User: The target is a bacterial glutaredoxin domain-containing protein.

Target sequence: MKKVKIYTTTTCPYCRMEKDFLDSKKVQYEEVLIDHDTKAAQEMMNLSGQLGVPFTSVTDENGKEATILGFDKREIAYQIGISVD

Starting nanobody, numbered sequentially along its chain: EVQLVESGGGVVQPGGSLRLSCAASGFTFSEYIMSWVRQAPGKGPEWVSWILPGTGAGFYADSVKGRFTISRDNSKNTLYLQMNSLRPEDTALYYCARDGYYRGGRGFEYSSQGTLVTVSS

Co-folded model of the target and the binder:
């Protein structure tokens, strides 16, 4: 089972669009809100090397991690193993 | 309705300092991560710094760490960037942005004008 983590802000429109997409596909994910959480913001910065949201981490059963910057629907779907439709 | 207006740019010698301001209106400023982005001539945009709402914790690109300080004043709806120890490679058009997005990002998150910083002897 793959672990999906999405780093977001409460005000980010593309973060909402990504969550809506994942919800529509019944994908389980952990949302990490960074607006008011310095540790979470630092964690995202360490992983991404950049300051952009949404930022998505997909970890497979072997612990291999793939990361996606922004709401790249095709890449997110590919890494999770679901259809884009 | 959302407006971001940058000011404080200018021409300065290497090693000098400038303070940029960004006046915000049309949204609840205190709820948003705010950022500074710069674009040097002939290059793509580079994110420089973020600042969290609430705590005011700032984050920086490696190229400016230790030299630049981001801050905000929620009572004045104003974002700041204090730039010290300026180098010629800091020459760029500087914009403030509300949040920051990759792929599908909107230009309305950046000012259409920006403020020009030129570091040259």

All structures here are computed, and the effects on binding are predicted from them rather than measured.

What does Leu52His do to the binder?

Reply: Leu52 rests against the target's Asp35, Thr38 and Ala41. The substitution is predicted to be very harmful. No reliable binding pose emerges, perhaps because a polar ring fits poorly where leucine meets the target helix.

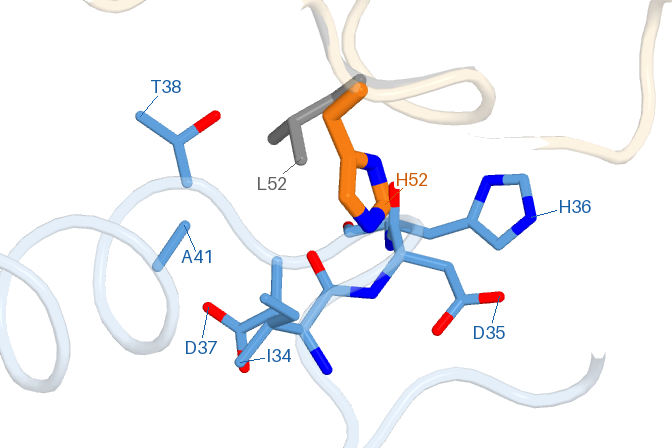
Leu52His laid onto the earlier pose near target Asp35, Thr38 and Ala41, with the old side chain gray, the new one orange and target residues blue. The close-ups each come from a single predicted structure, whose polar contacts are dashed; some don't hold up in repeat predictions, and the text doesn't count them.

User: What about Pro53Leu, next door?

Reply: Pro53 touches the target's Asp35 and His36. Leucine is predicted to be harmless, with no real gain, so the starting design remains the current lead. It keeps both contacts and adds a backbone hydrogen bond to Asp35, but binder Leu52 loses its contact there, so gains and losses may cancel.

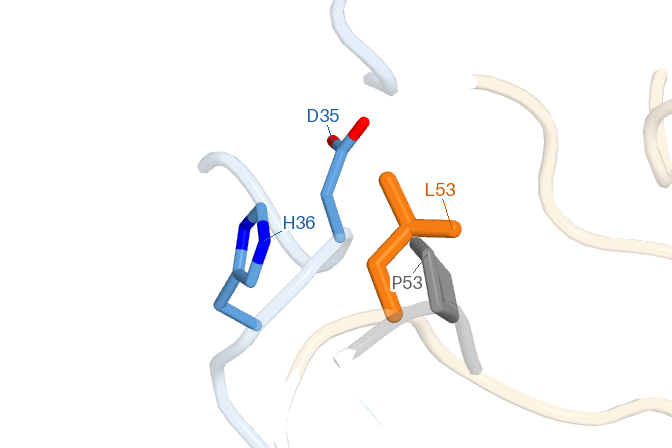
Pro53Leu beside target Asp35 and His36.

User: And Phe108Tyr?

Reply: Phe108 has no consistent contact with the target. This mutant is predicted to be helpful and becomes the current lead. Tyr108 makes no lasting contact either, but binder Tyr102 gains a backbone hydrogen bond with target Val53, and binder Arg103 meets target Tyr14. The effect is presumably indirect.

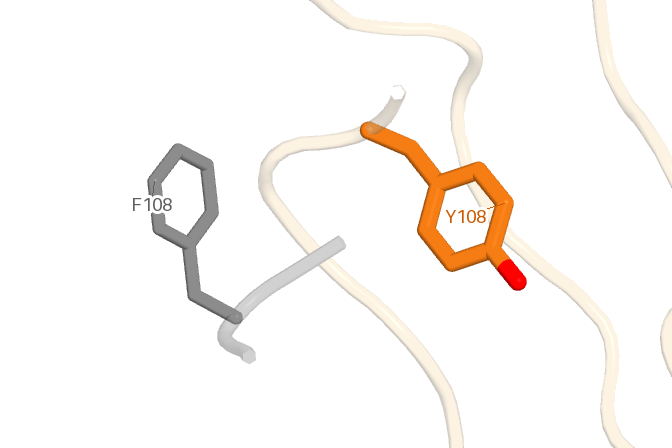
Phe108Tyr, with the old binder laid onto the new pose and no target residue close enough to draw.

User: How does Gly100Met fare?

Reply: Gly100 only grazes the target's Val53. Methionine is predicted to be harmless but no improvement, and is not kept. It forms a backbone hydrogen bond with Val53, and its neighbours add bonds to target Thr11 and Phe71. The contacts don't explain why this brings no benefit.

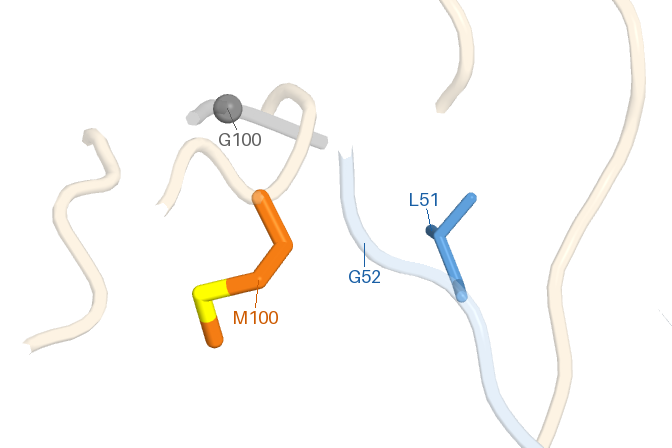
Gly100Met near target Leu51 and Gly52.

User: What happens with Leu52Met?

Reply: In the current lead, Leu52 lies against the target's Thr38 and Ala41. The change is predicted to be severely harmful, leaving no dependable pose. Methionine is also hydrophobic, so leucine's shorter, branched shape probably matters.

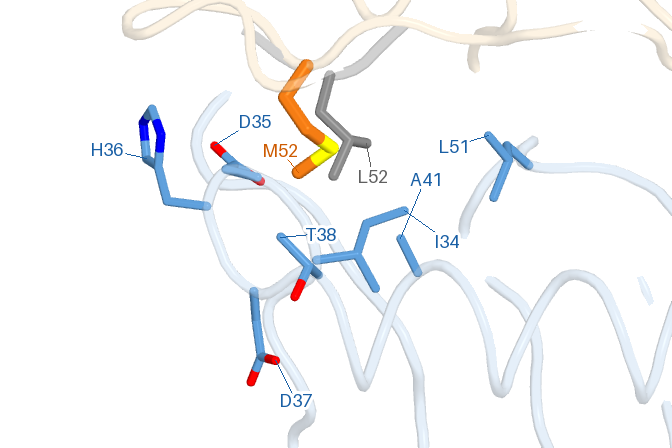
Leu52Met among target Ile34, Thr38, Ala41 and Leu51.

User: How about Tyr101Phe?

Reply: Tyr101 covers the target's Cys12, Pro13 and Tyr14. Removing its hydroxyl is predicted to be harmful. Phenylalanine keeps those contacts and also reaches target Thr11 and Val53, which suggests that extra packing cannot replace the polar group.

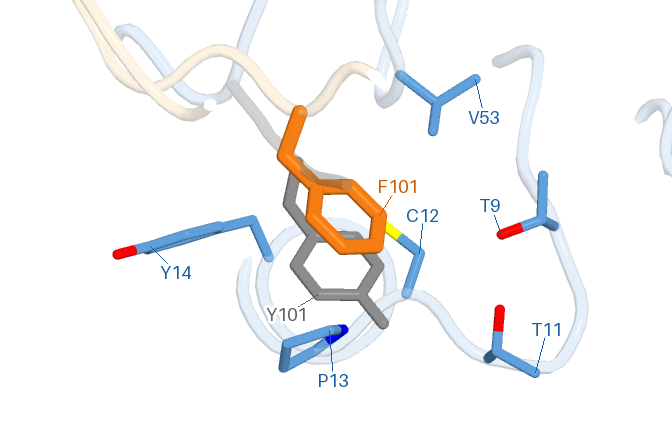
Tyr101Phe with target Thr11, Cys12, Pro13, Tyr14 and Val53.

User: What does Pro53Asn do?

Reply: Pro53 sits on the target loop at Asp35 and His36. Asparagine is predicted to be harmful. It only brushes Asp35, although binder Gly54 gains a backbone hydrogen bond there. Since leucine kept both contacts and was tolerated, lost packing is a likelier cause than lost proline rigidity.

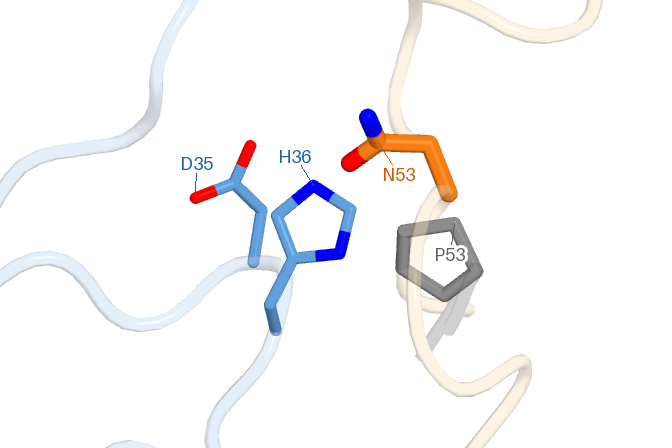
Pro53Asn beside target Asp35 and His36.

User: And Tyr101His?

Reply: The tyrosine spans the target's Cys12, Pro13 and Tyr14. This substitution is predicted to be harmful. The smaller ring loses Tyr14, and binder Ile33 loses target Ile34. Together with the phenylalanine result, this suggests that the site prefers tyrosine's combination of ring and hydroxyl.

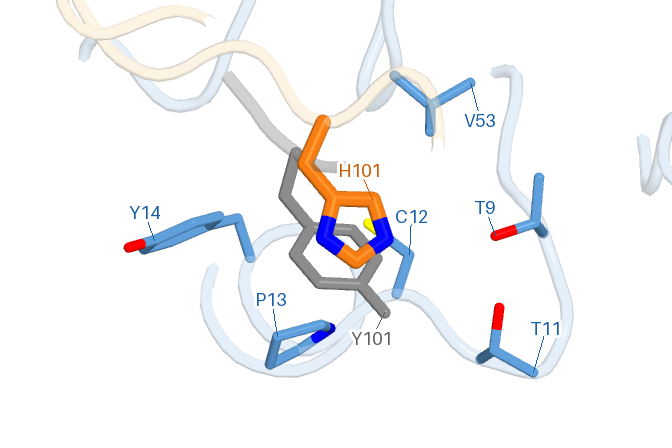
Tyr101His with target Cys12, Pro13 and Tyr14.

User: What about Arg103Val?

Reply: Arg103 leans on the target's Tyr14. Valine is predicted to be harmful. It still touches Tyr14, but binder Ile33 loses target Asp35. A short, branched side chain may shift how the binder loop sits.

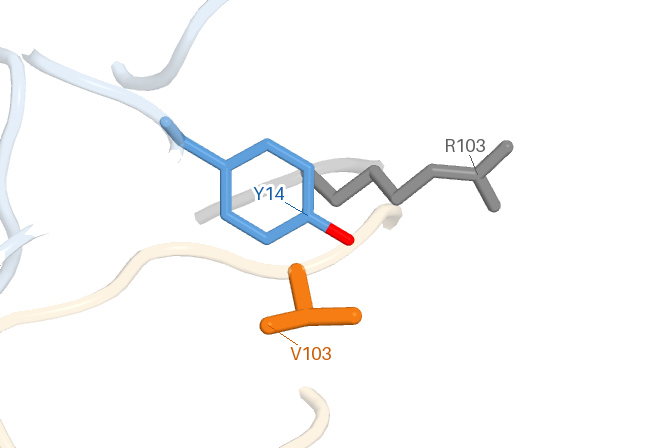
Arg103Val next to target Tyr14.

User: How does Glu31Ile turn out?

Reply: Glu31 makes only glancing contact with the target's Thr11 and Asp35. The mutant is predicted to be harmful. Isoleucine settles against Thr11, while binder Ile33 again loses Asp35, despite gains elsewhere. This peripheral position may suit a polar side chain better.

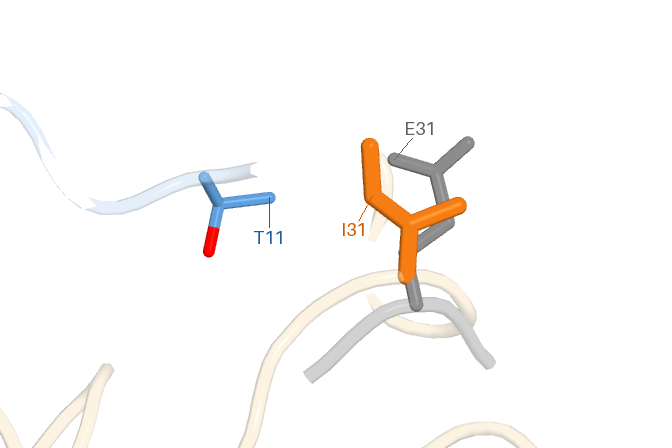
Glu31Ile next to target Thr11.

User: What comes of Gly54Pro?

Reply: Gly54 skims the target's Asp35 and His36. Proline is predicted to be harmful, and it only grazes His36. Binder Thr55 loses its hydrogen bond to target Thr38, and binder Tyr101 comes off target Cys12 and Pro13. Proline's restricted backbone probably reshapes the loop and shifts the binder.

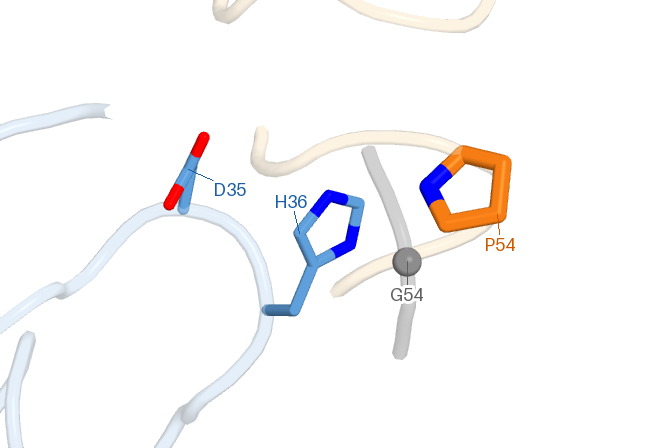
Gly54Pro near target Asp35 and His36.

User: And Leu52Phe?

Reply: Leu52 meets the target helix at Thr38 and Ala41. Phenylalanine is predicted to be very harmful. The binder can no longer be placed with confidence, plausibly because the rigid ring is too bulky for this spot.

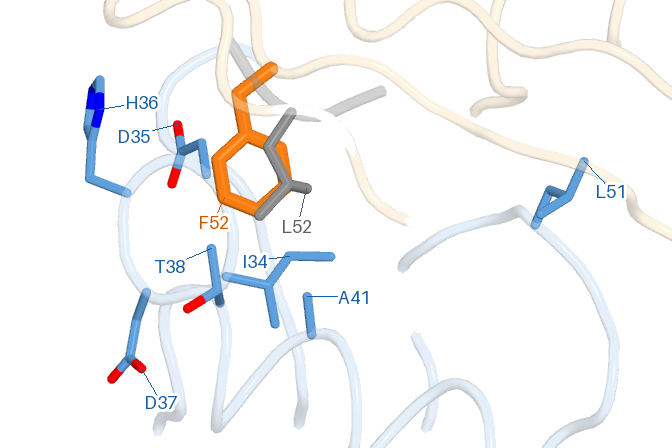
Leu52Phe among target Ile34, Thr38, Ala41 and Leu51.

User: What happens with Arg103Glu?

Reply: Arg103 contacts the target's Tyr14. Reversing the charge is predicted to be helpful, making Arg103Glu + Phe108Tyr the current lead. Glutamate keeps that contact, binder Tyr101 gains a hydrogen bond to target Thr11, and binder Tyr102 and Gly104 form backbone bonds with target Phe71. No salt bridge appears, so the benefit may come from a better seated loop.

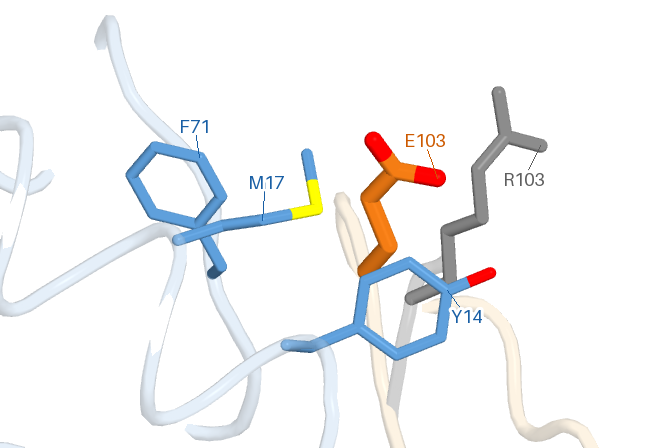
Arg103Glu with target Tyr14, Met17 and Phe71.

User: How about Tyr102Phe?

Reply: Tyr102 lies against the target's Gly52 and Leu69, and its backbone bonds to target Val53 and Phe71. The substitution is predicted to be strongly harmful. Phenylalanine keeps all but the Phe71 bond, while binder Phe59 loses target Leu51. Because the missing bond belongs to the backbone, the hydroxyl may act indirectly by positioning the residue.

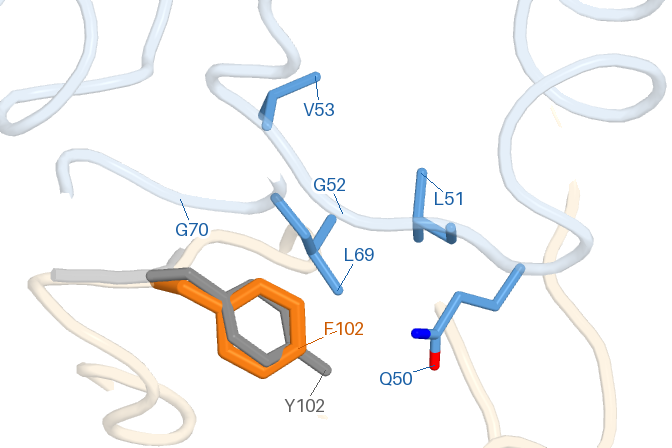
Tyr102Phe with target Gly52, Val53 and Leu69.

User: What does Gly100Met do in this newer background?

Reply: Gly100 now has its own backbone hydrogen bond with the target's Val53. Here methionine is predicted to be harmful. It keeps the bond and touches target Leu51, but binder Phe59 loses Leu51 and binder Trp50 loses target Gln50. With the bond already present, methionine may mainly compete with existing packing.

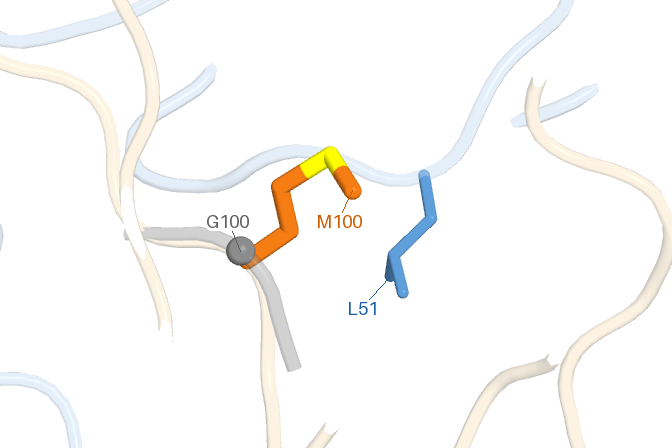
Gly100Met beside target Leu51.

User: And Leu52Tyr?

Reply: Leu52 still touches the target's Thr38 and Ala41. Tyrosine is predicted to be severely harmful, and yields no trustworthy pose. As with histidine, methionine and phenylalanine, the likely problem is a space that closely fits leucine.

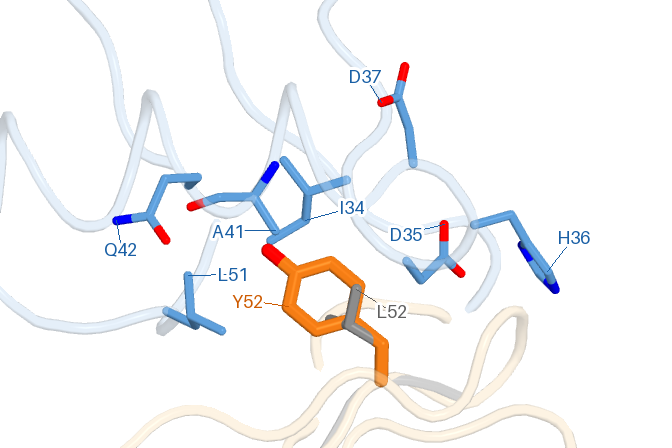
Leu52Tyr laid onto the earlier pose near target Asp35, Ala41 and Gln42.

User: What about Glu103Ala?

Reply: Glu103 rests on the target's Tyr14. Alanine is predicted to be very harmful. That contact survives, but binder Tyr101 loses its hydrogen bond to the backbone of target Thr11, and binder Trp50 and Phe59 lose target Gln50 and Leu51, respectively. Every residue tried here touches Tyr14, so glutamate's advantage probably lies in supporting the surrounding interface.

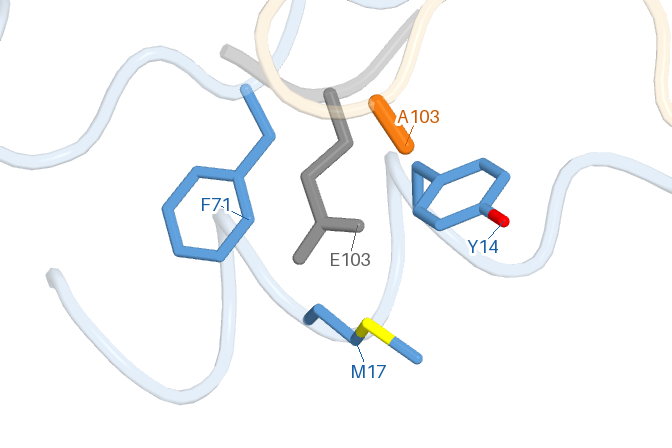
Glu103Ala with target Tyr14, Met17 and Phe71.

User: How does Gly100His fare?

Reply: Gly100 holds the target's Val53 through a backbone hydrogen bond. Histidine is predicted to be helpful and joins the current lead. It keeps that bond, presses against target Gly52 and hydrogen-bonds to its backbone, though binder Tyr101 gives up packing against target Thr11. The polar ring seems to satisfy a backbone group that methionine cannot.

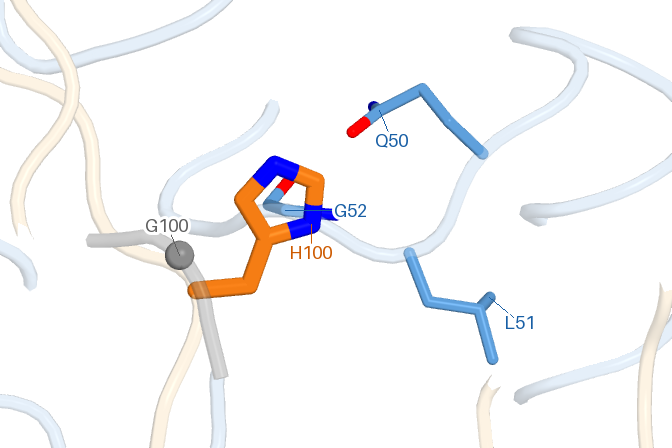
Gly100His near target Gln50, Leu51 and Gly52.

User: Which design comes out best overall?

Reply: Gly100His + Arg103Glu + Phe108Tyr is predicted to bind far better than the starting nanobody, with a confidently modelled interface.

Its sequence: EVQLVESGGGVVQPGGSLRLSCAASGFTFSEYIMSWVRQAPGKGPEWVSWILPGTGAGFYADSVKGRFTISRDNSKNTLYLQMNSLRPEDTALYYCARDHYYEGGRGYEYSSQGTLVTVSS

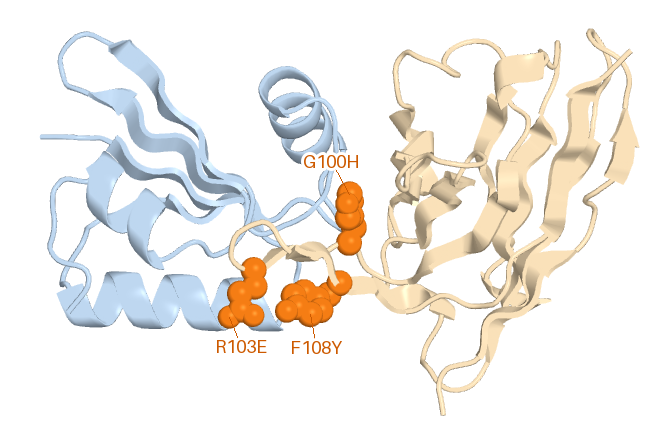
The final complex, with the target pale blue, the binder pale orange and side chains that differ from the start as orange spheres.

User: What does this target want from a binder?

Reply: The predictions favor a binder loop at positions 100 to 104 that hydrogen-bonds to the target's backbone at Thr11, Gly52, Val53 and Phe71. That loop does best with histidine's polar ring at 100, tyrosines at 101 and 102, and glutamate at 103. Tyrosine is also preferred at binder position 108, which reaches target Tyr14 in the final design.

They also favor hydrophobic packing on a second patch. Binder Leu52, Trp50 and Phe59 cover the target helix from Thr38 to Met45, while binder Ile33 and a nonpolar residue at 53 meet the target loop from Ile34 to His36. Of these, only positions 52 and 53 were varied.

The changes to avoid in the binder are rings or methionine at 52, loss of the hydroxyl at 101 or 102, and small nonpolar residues at 103. The predictions also disfavor isoleucine at 31, asparagine at 53 and proline at 54, and methionine at 100 is neutral at best.